# Designing a minibinder for a polymer-forming cytoskeletal protein

The target is a polymer-forming cytoskeletal protein from Halomonadaceae.

Target sequence: MSIIGSHTRVQGDIDADEDLTVAGYVQGTIICKQNTVTLGSGSCVNGDVYAHTLHVSGEVEGNLVASHRATIHKGASVRGMIVAPCLMLEDGSTFQGSIDMDPEHELLKSAFGEPATNRRPRSTPSLEVSDGSAAESVADEPLSSPELEDDARPAESST

Starting binder: SRYELNITGGGAEGINLFLSILQQQRPLTRKEYDKYIDEIREDLKDNPEIFEQIRRILRQMVRD

Co-folded model of the target and the binder:
């Protein structure tokens, strides 16, 4: 977990690969694609926030983009756009702008993943390997002991 | 879909109910619709424009 303290001001972008808590000021873009961003009470963010899960208790002006869930907690003030498939606004929060819950939204696709739902993997996995759960069967080869039939000969005369 | 909302100190419960309904991504029964609209109307009575927008959207979600 990373923490930006309440008396800290950041001007620039933050790229976090862990949970991030902001209690201070950020002017710029916060990117935390696989983790939780928490904007604490008294925090102020001017810019965009991209997170897997987003909790807002402070002030934000910009776009809030969550790939999984966004919660705007009591006392929070948000101006701009919220894009998330799941969204909750607690009583006592303030929001002005637009909300979009379309999982195919442009910002979700551009920031978090593939532009289209498909069954094609990211790399070129061998469909034969997928069908070849046989790979597990084949990988369990008695060839580590291919002489098992000939191992009947370990009955050594030299006893 | 995209929805314009302006919440300046009230109506969060009604809006949350609306958002929770959208999240389910399923149609409503008429009984559910009537119940939800009554609850949302009361919470959004100071925001009639938002209420009417929500009402139209929810009305389209009622199973025919």
């Amino acid at each position: 977990m990373s923490i930006i303290g309440s008396h800290t001001r950041v001007q620039g972008d933050i790229d976090a690969d862990e949970d991030l808590t902001v209690a201070g000021y950020v002017q710029g873009t916060i990117i935390c694609k696989q983790n939780t961003v928490t904007l604490g009470s008294g925090s102020c963010v001017n810019g965009d926030v991209y997170a897997h899960t987003l909790h807002v208790s402070g002030e934000v002006e910009g776009n809030l983009v969550a790939s999984h869930r966004a919660t705007i907690h009591k006392g929070a003030s948000v101006r701009g756009m919220i894009v998330a498939p799941c969204l909750m606004l607690e009583d006592g929060s303030t929001f002005q702008g637009s909300i979009d819950m379309d999982p195919e939204h442009e910002l979700l696709k551009s920031a978090f993943g593939e532009p289209a739902t498909n069954r094609r993997p990211r790399s070129t996995p061998s469909l034969e390997v997928s069908d070849g759960s046989a790979a597990e069967s084949v990988a369990d080869e008695p060839l580590s002991s291919p002489e098992l039939e000939d191992d009947a000969r370990p009955a050594e005369s030299s006893t | 879909s995209r929805y314009e909302l302006n919440i300046t100190g009230g109506g969060a419960e009604g809006i949350n109910l609306f958002l929770s309904i959208l999240q389910q991504q399923r149609p409503l029964t008429r009984k559910e619709y009537d119940k939800y609209i009554d609850e949302i109307r009361e919470d959004l009575k100071d925001n009639p424009e938002i209420f009417e927008q929500i009402r139209r959207i929810l009305r389209q979600m009622v199973r025919d």

All structures and outcomes here are computed predictions, unverified by experiment.

## The binder's strand and first helix

Problem: Would mutating binder Leu5 to Phe and Leu19 to Ala change how the starting design binds?

Solution: Yes, it is predicted to bind more weakly. Leu5, on the strand, rests against target Phe95 and Ile99, and Leu19, on the first helix, against target Leu87, Leu89 and Met101. The candidate cannot be placed reliably; either size change may spoil this hydrophobic fit.

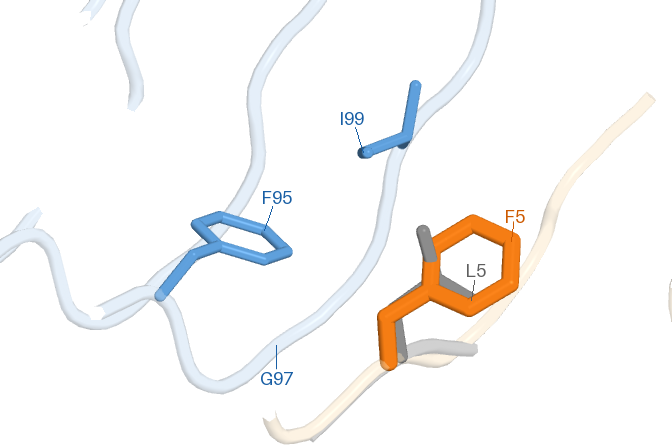
Leu5 to Phe, old side chain gray and new orange, with target Phe95, Gly97 and Ile99 in blue. Only one of the repeated predictions is pictured each time, with dashes for its possible hydrogen bonds; the discussion ignores those that don't recur across predictions.

Problem: True or false: Ser1 to Gln, Glu4 to Asp and Gln23 to Arg would favor binding relative to the working design.

Solution: False; predicted binding is essentially unaffected. Position 1 still only grazes the target, position 4 trades packing for a hydrogen bond with target Ser98, and position 23 still meets target Cys86.

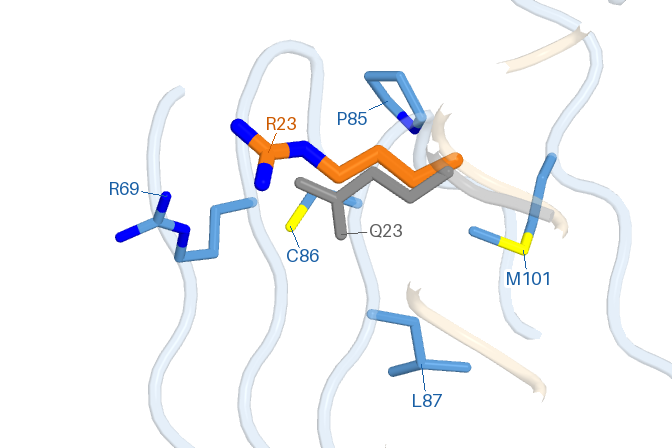
Gln23 to Arg, with target Arg69, Cys86 and Met101.

Problem: Is combining Asn6 to Thr, Ile7 to Pro and Asn16 to Tyr deleterious?

Solution: Yes, in the model, which finds no dependable arrangement. Asn6 makes little contact, but Ile7 pairs backbones with target Phe95, and Asn16 hydrogen-bonds to the backbone of target Leu89. Proline, lacking an amide hydrogen, may disrupt the pairing, though no mutation is isolated.

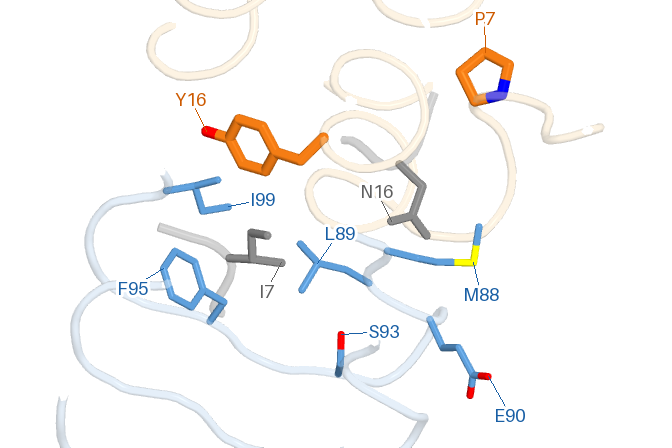
Asn16 to Tyr and Ile7 to Pro, overlaid on the earlier pose, with target Leu89 and Phe95.

Problem: Hypothetically, would Leu22 to Val make binding worse or better?

Solution: Worse, by prediction, with the binder's placement uncertain. Leu22 leans from the helix onto target Met101. Valine is shorter and less suited to helices, so it may lose that contact.

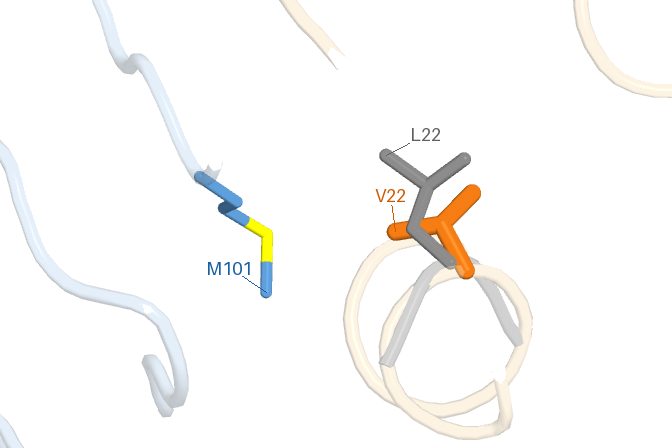
Leu22 to Val, overlaid on the earlier pose, with target Met101.

Problem: Any binding penalty from Leu19 to Tyr?

Solution: Yes, a predicted penalty, and no trustworthy complex emerges. Leucine's target partners, Leu87, Leu89 and Met101, are all nonpolar, and probably accommodate a bulky ring with a hydroxyl poorly.

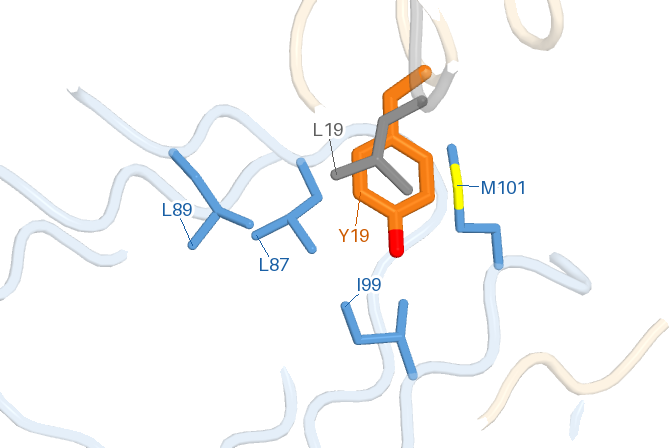
Leu19 to Tyr, with target Leu87, Leu89 and Met101.

Problem: Would Arg2 to Glu hurt the binder's grip?

Solution: No, modelled binding holds steady. This loop position keeps touching target Ser98 and adds a hydrogen bond to it, suggesting that either charge is tolerated.

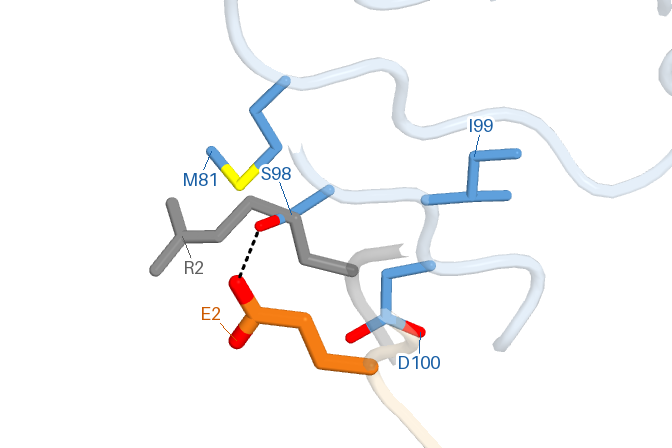
Arg2 to Glu, with the old binder overlaid on the new pose, beside target Ser98 and Asp100.

Problem: Would Tyr3 to Ile bind any differently from the working design?

Solution: No, essentially no difference is predicted. Both residues hydrogen-bond to target Ile99 backbone to backbone, which needs no aromatic ring.

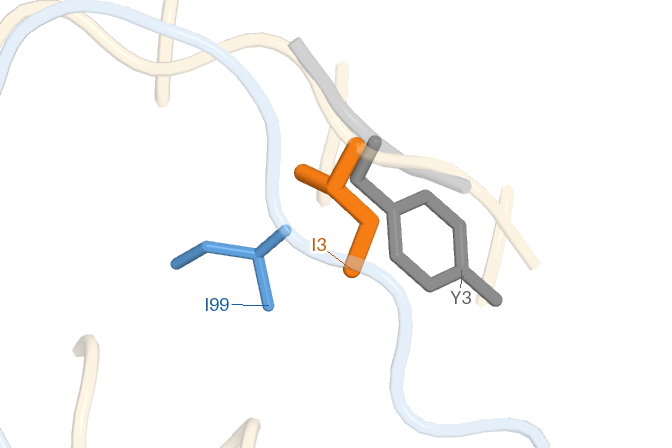
Tyr3 to Ile, with target Ile99.

Problem: True or false: Ser1 to Arg, Leu5 to Met and Asn16 to Phe would favor binding.

Solution: False; they are predicted to disfavor it, leaving the new contacts unresolved. Ser1 is peripheral. Flexible methionine may fit target Phe95 and Ile99 less well, and phenylalanine cannot reproduce asparagine's hydrogen bond to target Leu89.

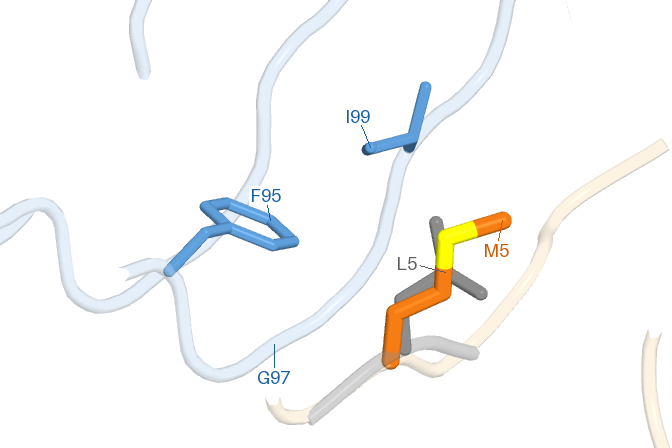
Leu5 to Met, with target Phe95, Gly97 and Ile99.

Problem: Are Tyr3 to Phe, Glu4 to Ser and Asn47 to Asp deleterious together?

Solution: No, they are computed to be neutral. Phe3 keeps the backbone bond to target Ile99 and adds packing, Ser4 hydrogen-bonds to target Ser98, and loop position 47 makes no lasting contact.

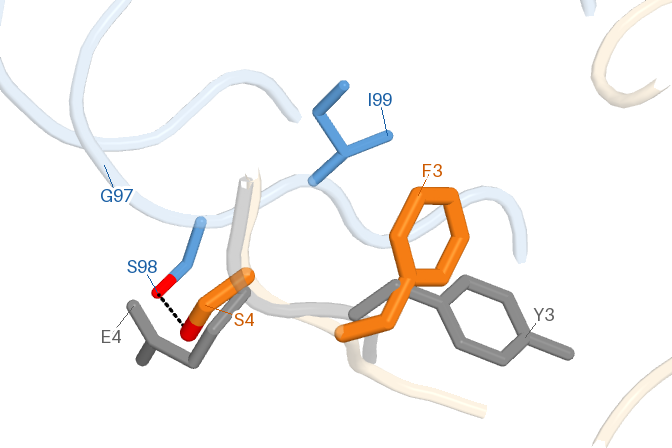
Tyr3 to Phe and Glu4 to Ser, with target Ser98 and Ile99.

Problem: Would Leu5 to Glu, Ile7 to Thr and Asn16 to Met make a worse binder or a better one?

Solution: Worse, the model predicts, without settling on a bound position. Polar groups replace the hydrophobic side chains covering target Phe95, and methionine cannot supply Asn16's hydrogen bond. Any of these may contribute.

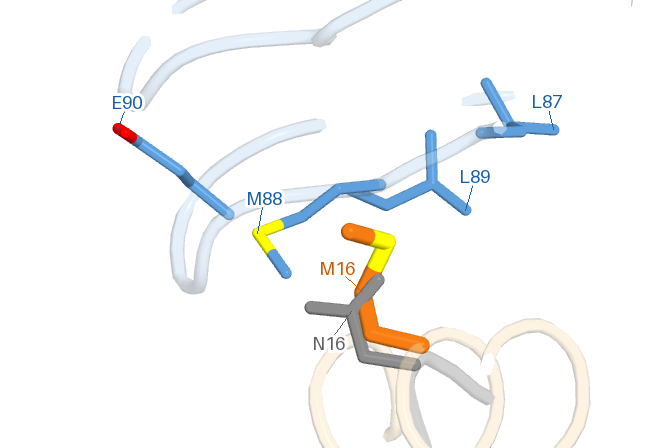
Asn16 to Met, overlaid on the earlier pose, with target Met88 and Leu89.

Problem: Any penalty from Tyr3 to Met, Asn16 to Met and Gln23 to Leu?

Solution: Yes, a penalty is expected, and the bound geometry is unclear. Positions 3 and 23, originally touching target Ile99 and Cys86 respectively, tolerate other mutations. Suspicion therefore falls, unproven, on losing Asn16's bond to target Leu89.

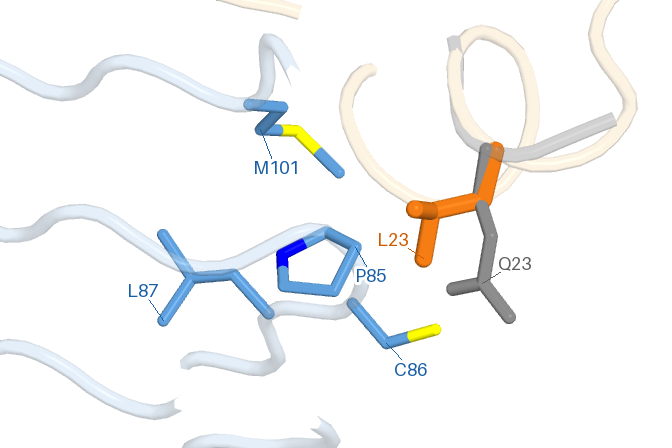
Gln23 to Leu, overlaid on the earlier pose, with target Cys86 and Met101.

## The strand and the interface loops

Problem: Would Arg2 to Thr with Glu4 to Phe hurt the grip?

Solution: No, predicted binding improves greatly, and this candidate replaces the start as the working design. Position 2 exchanges packing against target Ser98 for a hydrogen bond to target Asp100, while Phe4 lies against target Ser98 as glutamate does. The new bond, the ring's broader surface or both may be responsible.

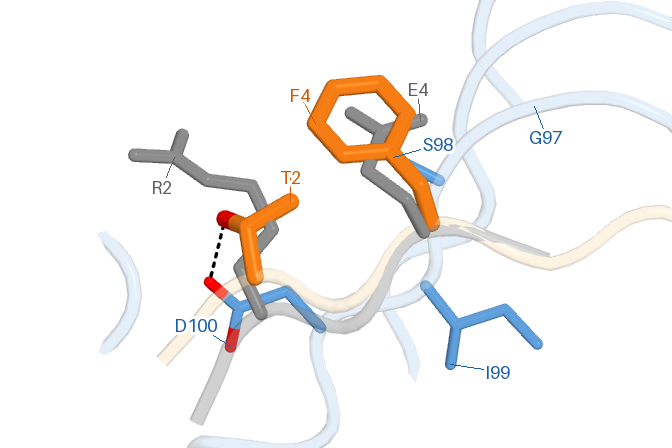
Arg2 to Thr and Glu4 to Phe, with target Ser98 and Asp100.

Problem: Would Ile7 to Phe and Gln25 to Tyr change how this working design binds?

Solution: Yes, it is predicted to bind more weakly. Phe7 keeps the backbone bond to target Phe95, but its packing shifts from that ring to target Leu89 and Ser93, possibly a poorer fit. Loop position 25 still touches target Pro103 and hydrogen-bonds to the backbone of target Met101, though it could also contribute.

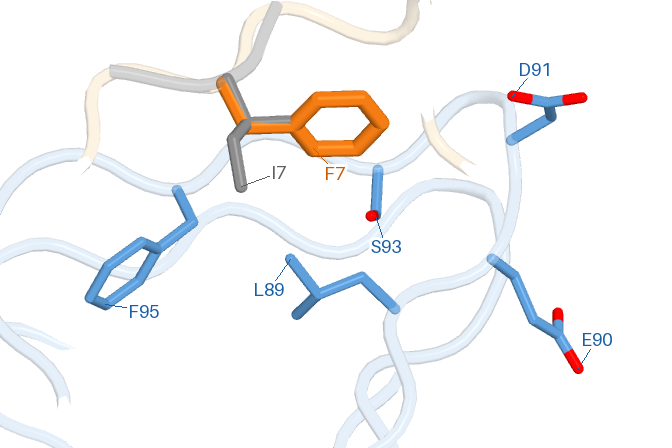
Ile7 to Phe, with target Leu89, Ser93 and Phe95.

## The helices and the interface's outskirts

Problem: True or false: Gly10 to Glu, Gln23 to Ala and Asp43 to Ser would favor binding.

Solution: True, by prediction, and all three are carried forward. Position 23 switches from target Cys86 to Met101, whose nonpolar side chain may suit alanine. Loop position 10 only brushes target Asp91 either way, and position 43, in the second helix, has no stable contact. Credit cannot be divided.

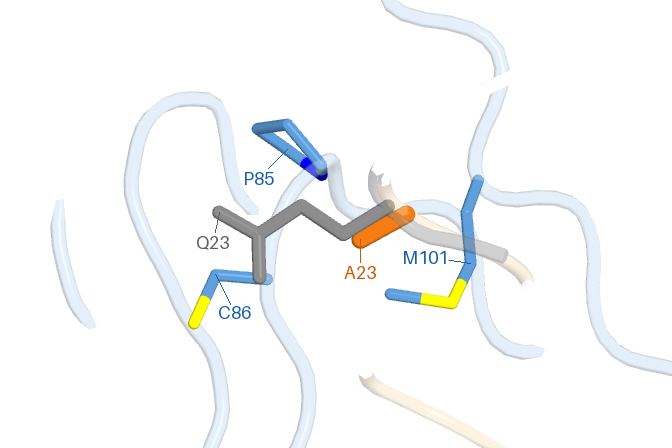
Gln23 to Ala, with target Pro85, Cys86 and Met101.

Problem: Is Glu49 to Asp deleterious to binding?

Solution: No; it is modelled as advantageous and joins the working design. Neither residue, in the third helix, consistently touches the target, so contacts do not explain the gain.

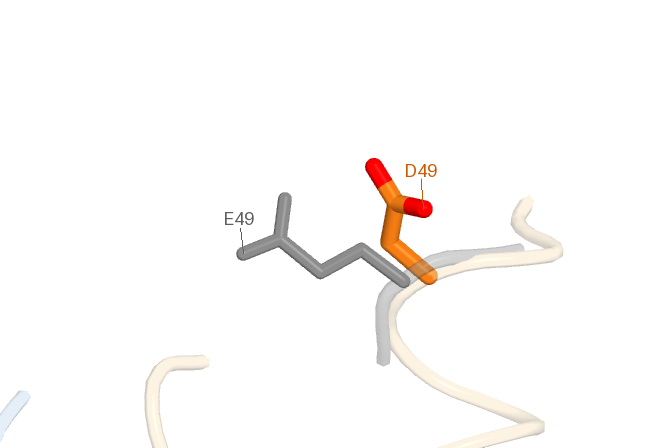
Glu49 to Asp, with no target residue near enough to draw.

Problem: Hypothetically, would Lys35 to Arg make binding worse or better?

Solution: Neither, the model suggests, so lysine stays. This second-helix position keeps its positive charge and has no persistent target contact.

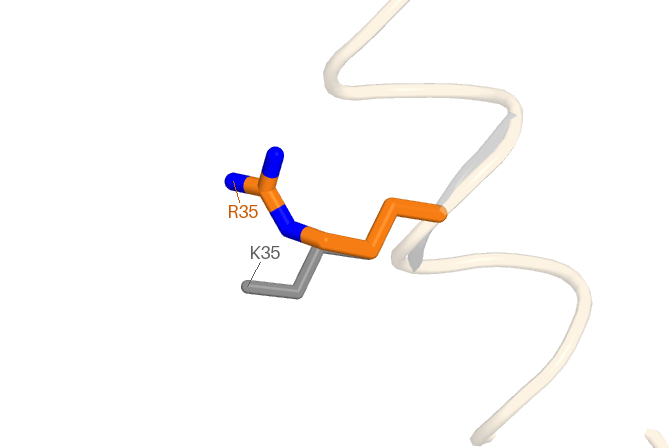
Lys35 to Arg, with the old binder overlaid on the new pose and no target residue nearby.

## The whole interface

The best design carries Arg2 to Thr, Glu4 to Phe, Gly10 to Glu, Gln23 to Ala, Asp43 to Ser and Glu49 to Asp. It is predicted to bind far better than the start, through a confidently modelled interface.

Final binder: STYFLNITGEGAEGINLFLSILAQQRPLTRKEYDKYIDEIRESLKDNPDIFEQIRRILRQMVRD

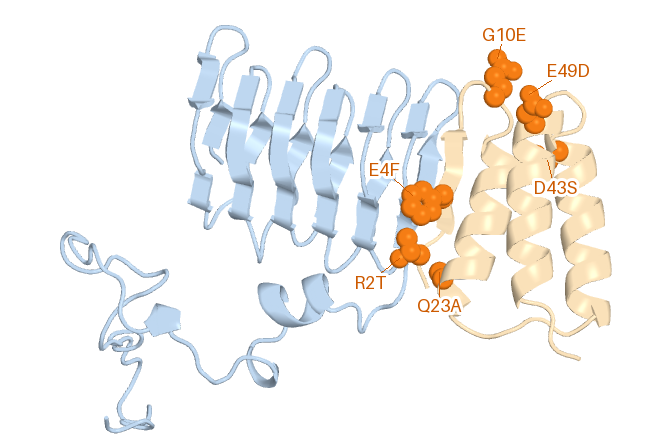
The final complex, target pale blue and binder pale orange, with mutated side chains as orange spheres.

The predictions favor a binder strand whose positions 3, 5 and 7 pair backbones with target Ile99, Gly97 and Phe95. Position 3 accepts Tyr, Phe or Ile, while Leu5 and Ile7 are best retained. Alongside them, the favored pairing is Thr2, hydrogen-bonding to target Asp100, with aromatic Phe4 against target Ser98.

On the first helix, they favor Asn16 for its bond to the backbone of target Leu89, and leucines at 19 and 22 for the nonpolar surface around target Met101, which Ala23 also meets. They argue against tyrosine at 19 and valine at 22 and, less directly because those mutations come in groups, against shrinking Leu19, making positions 5 or 7 polar or aromatic, putting proline in the strand, or replacing Asn16 with a large hydrophobic residue.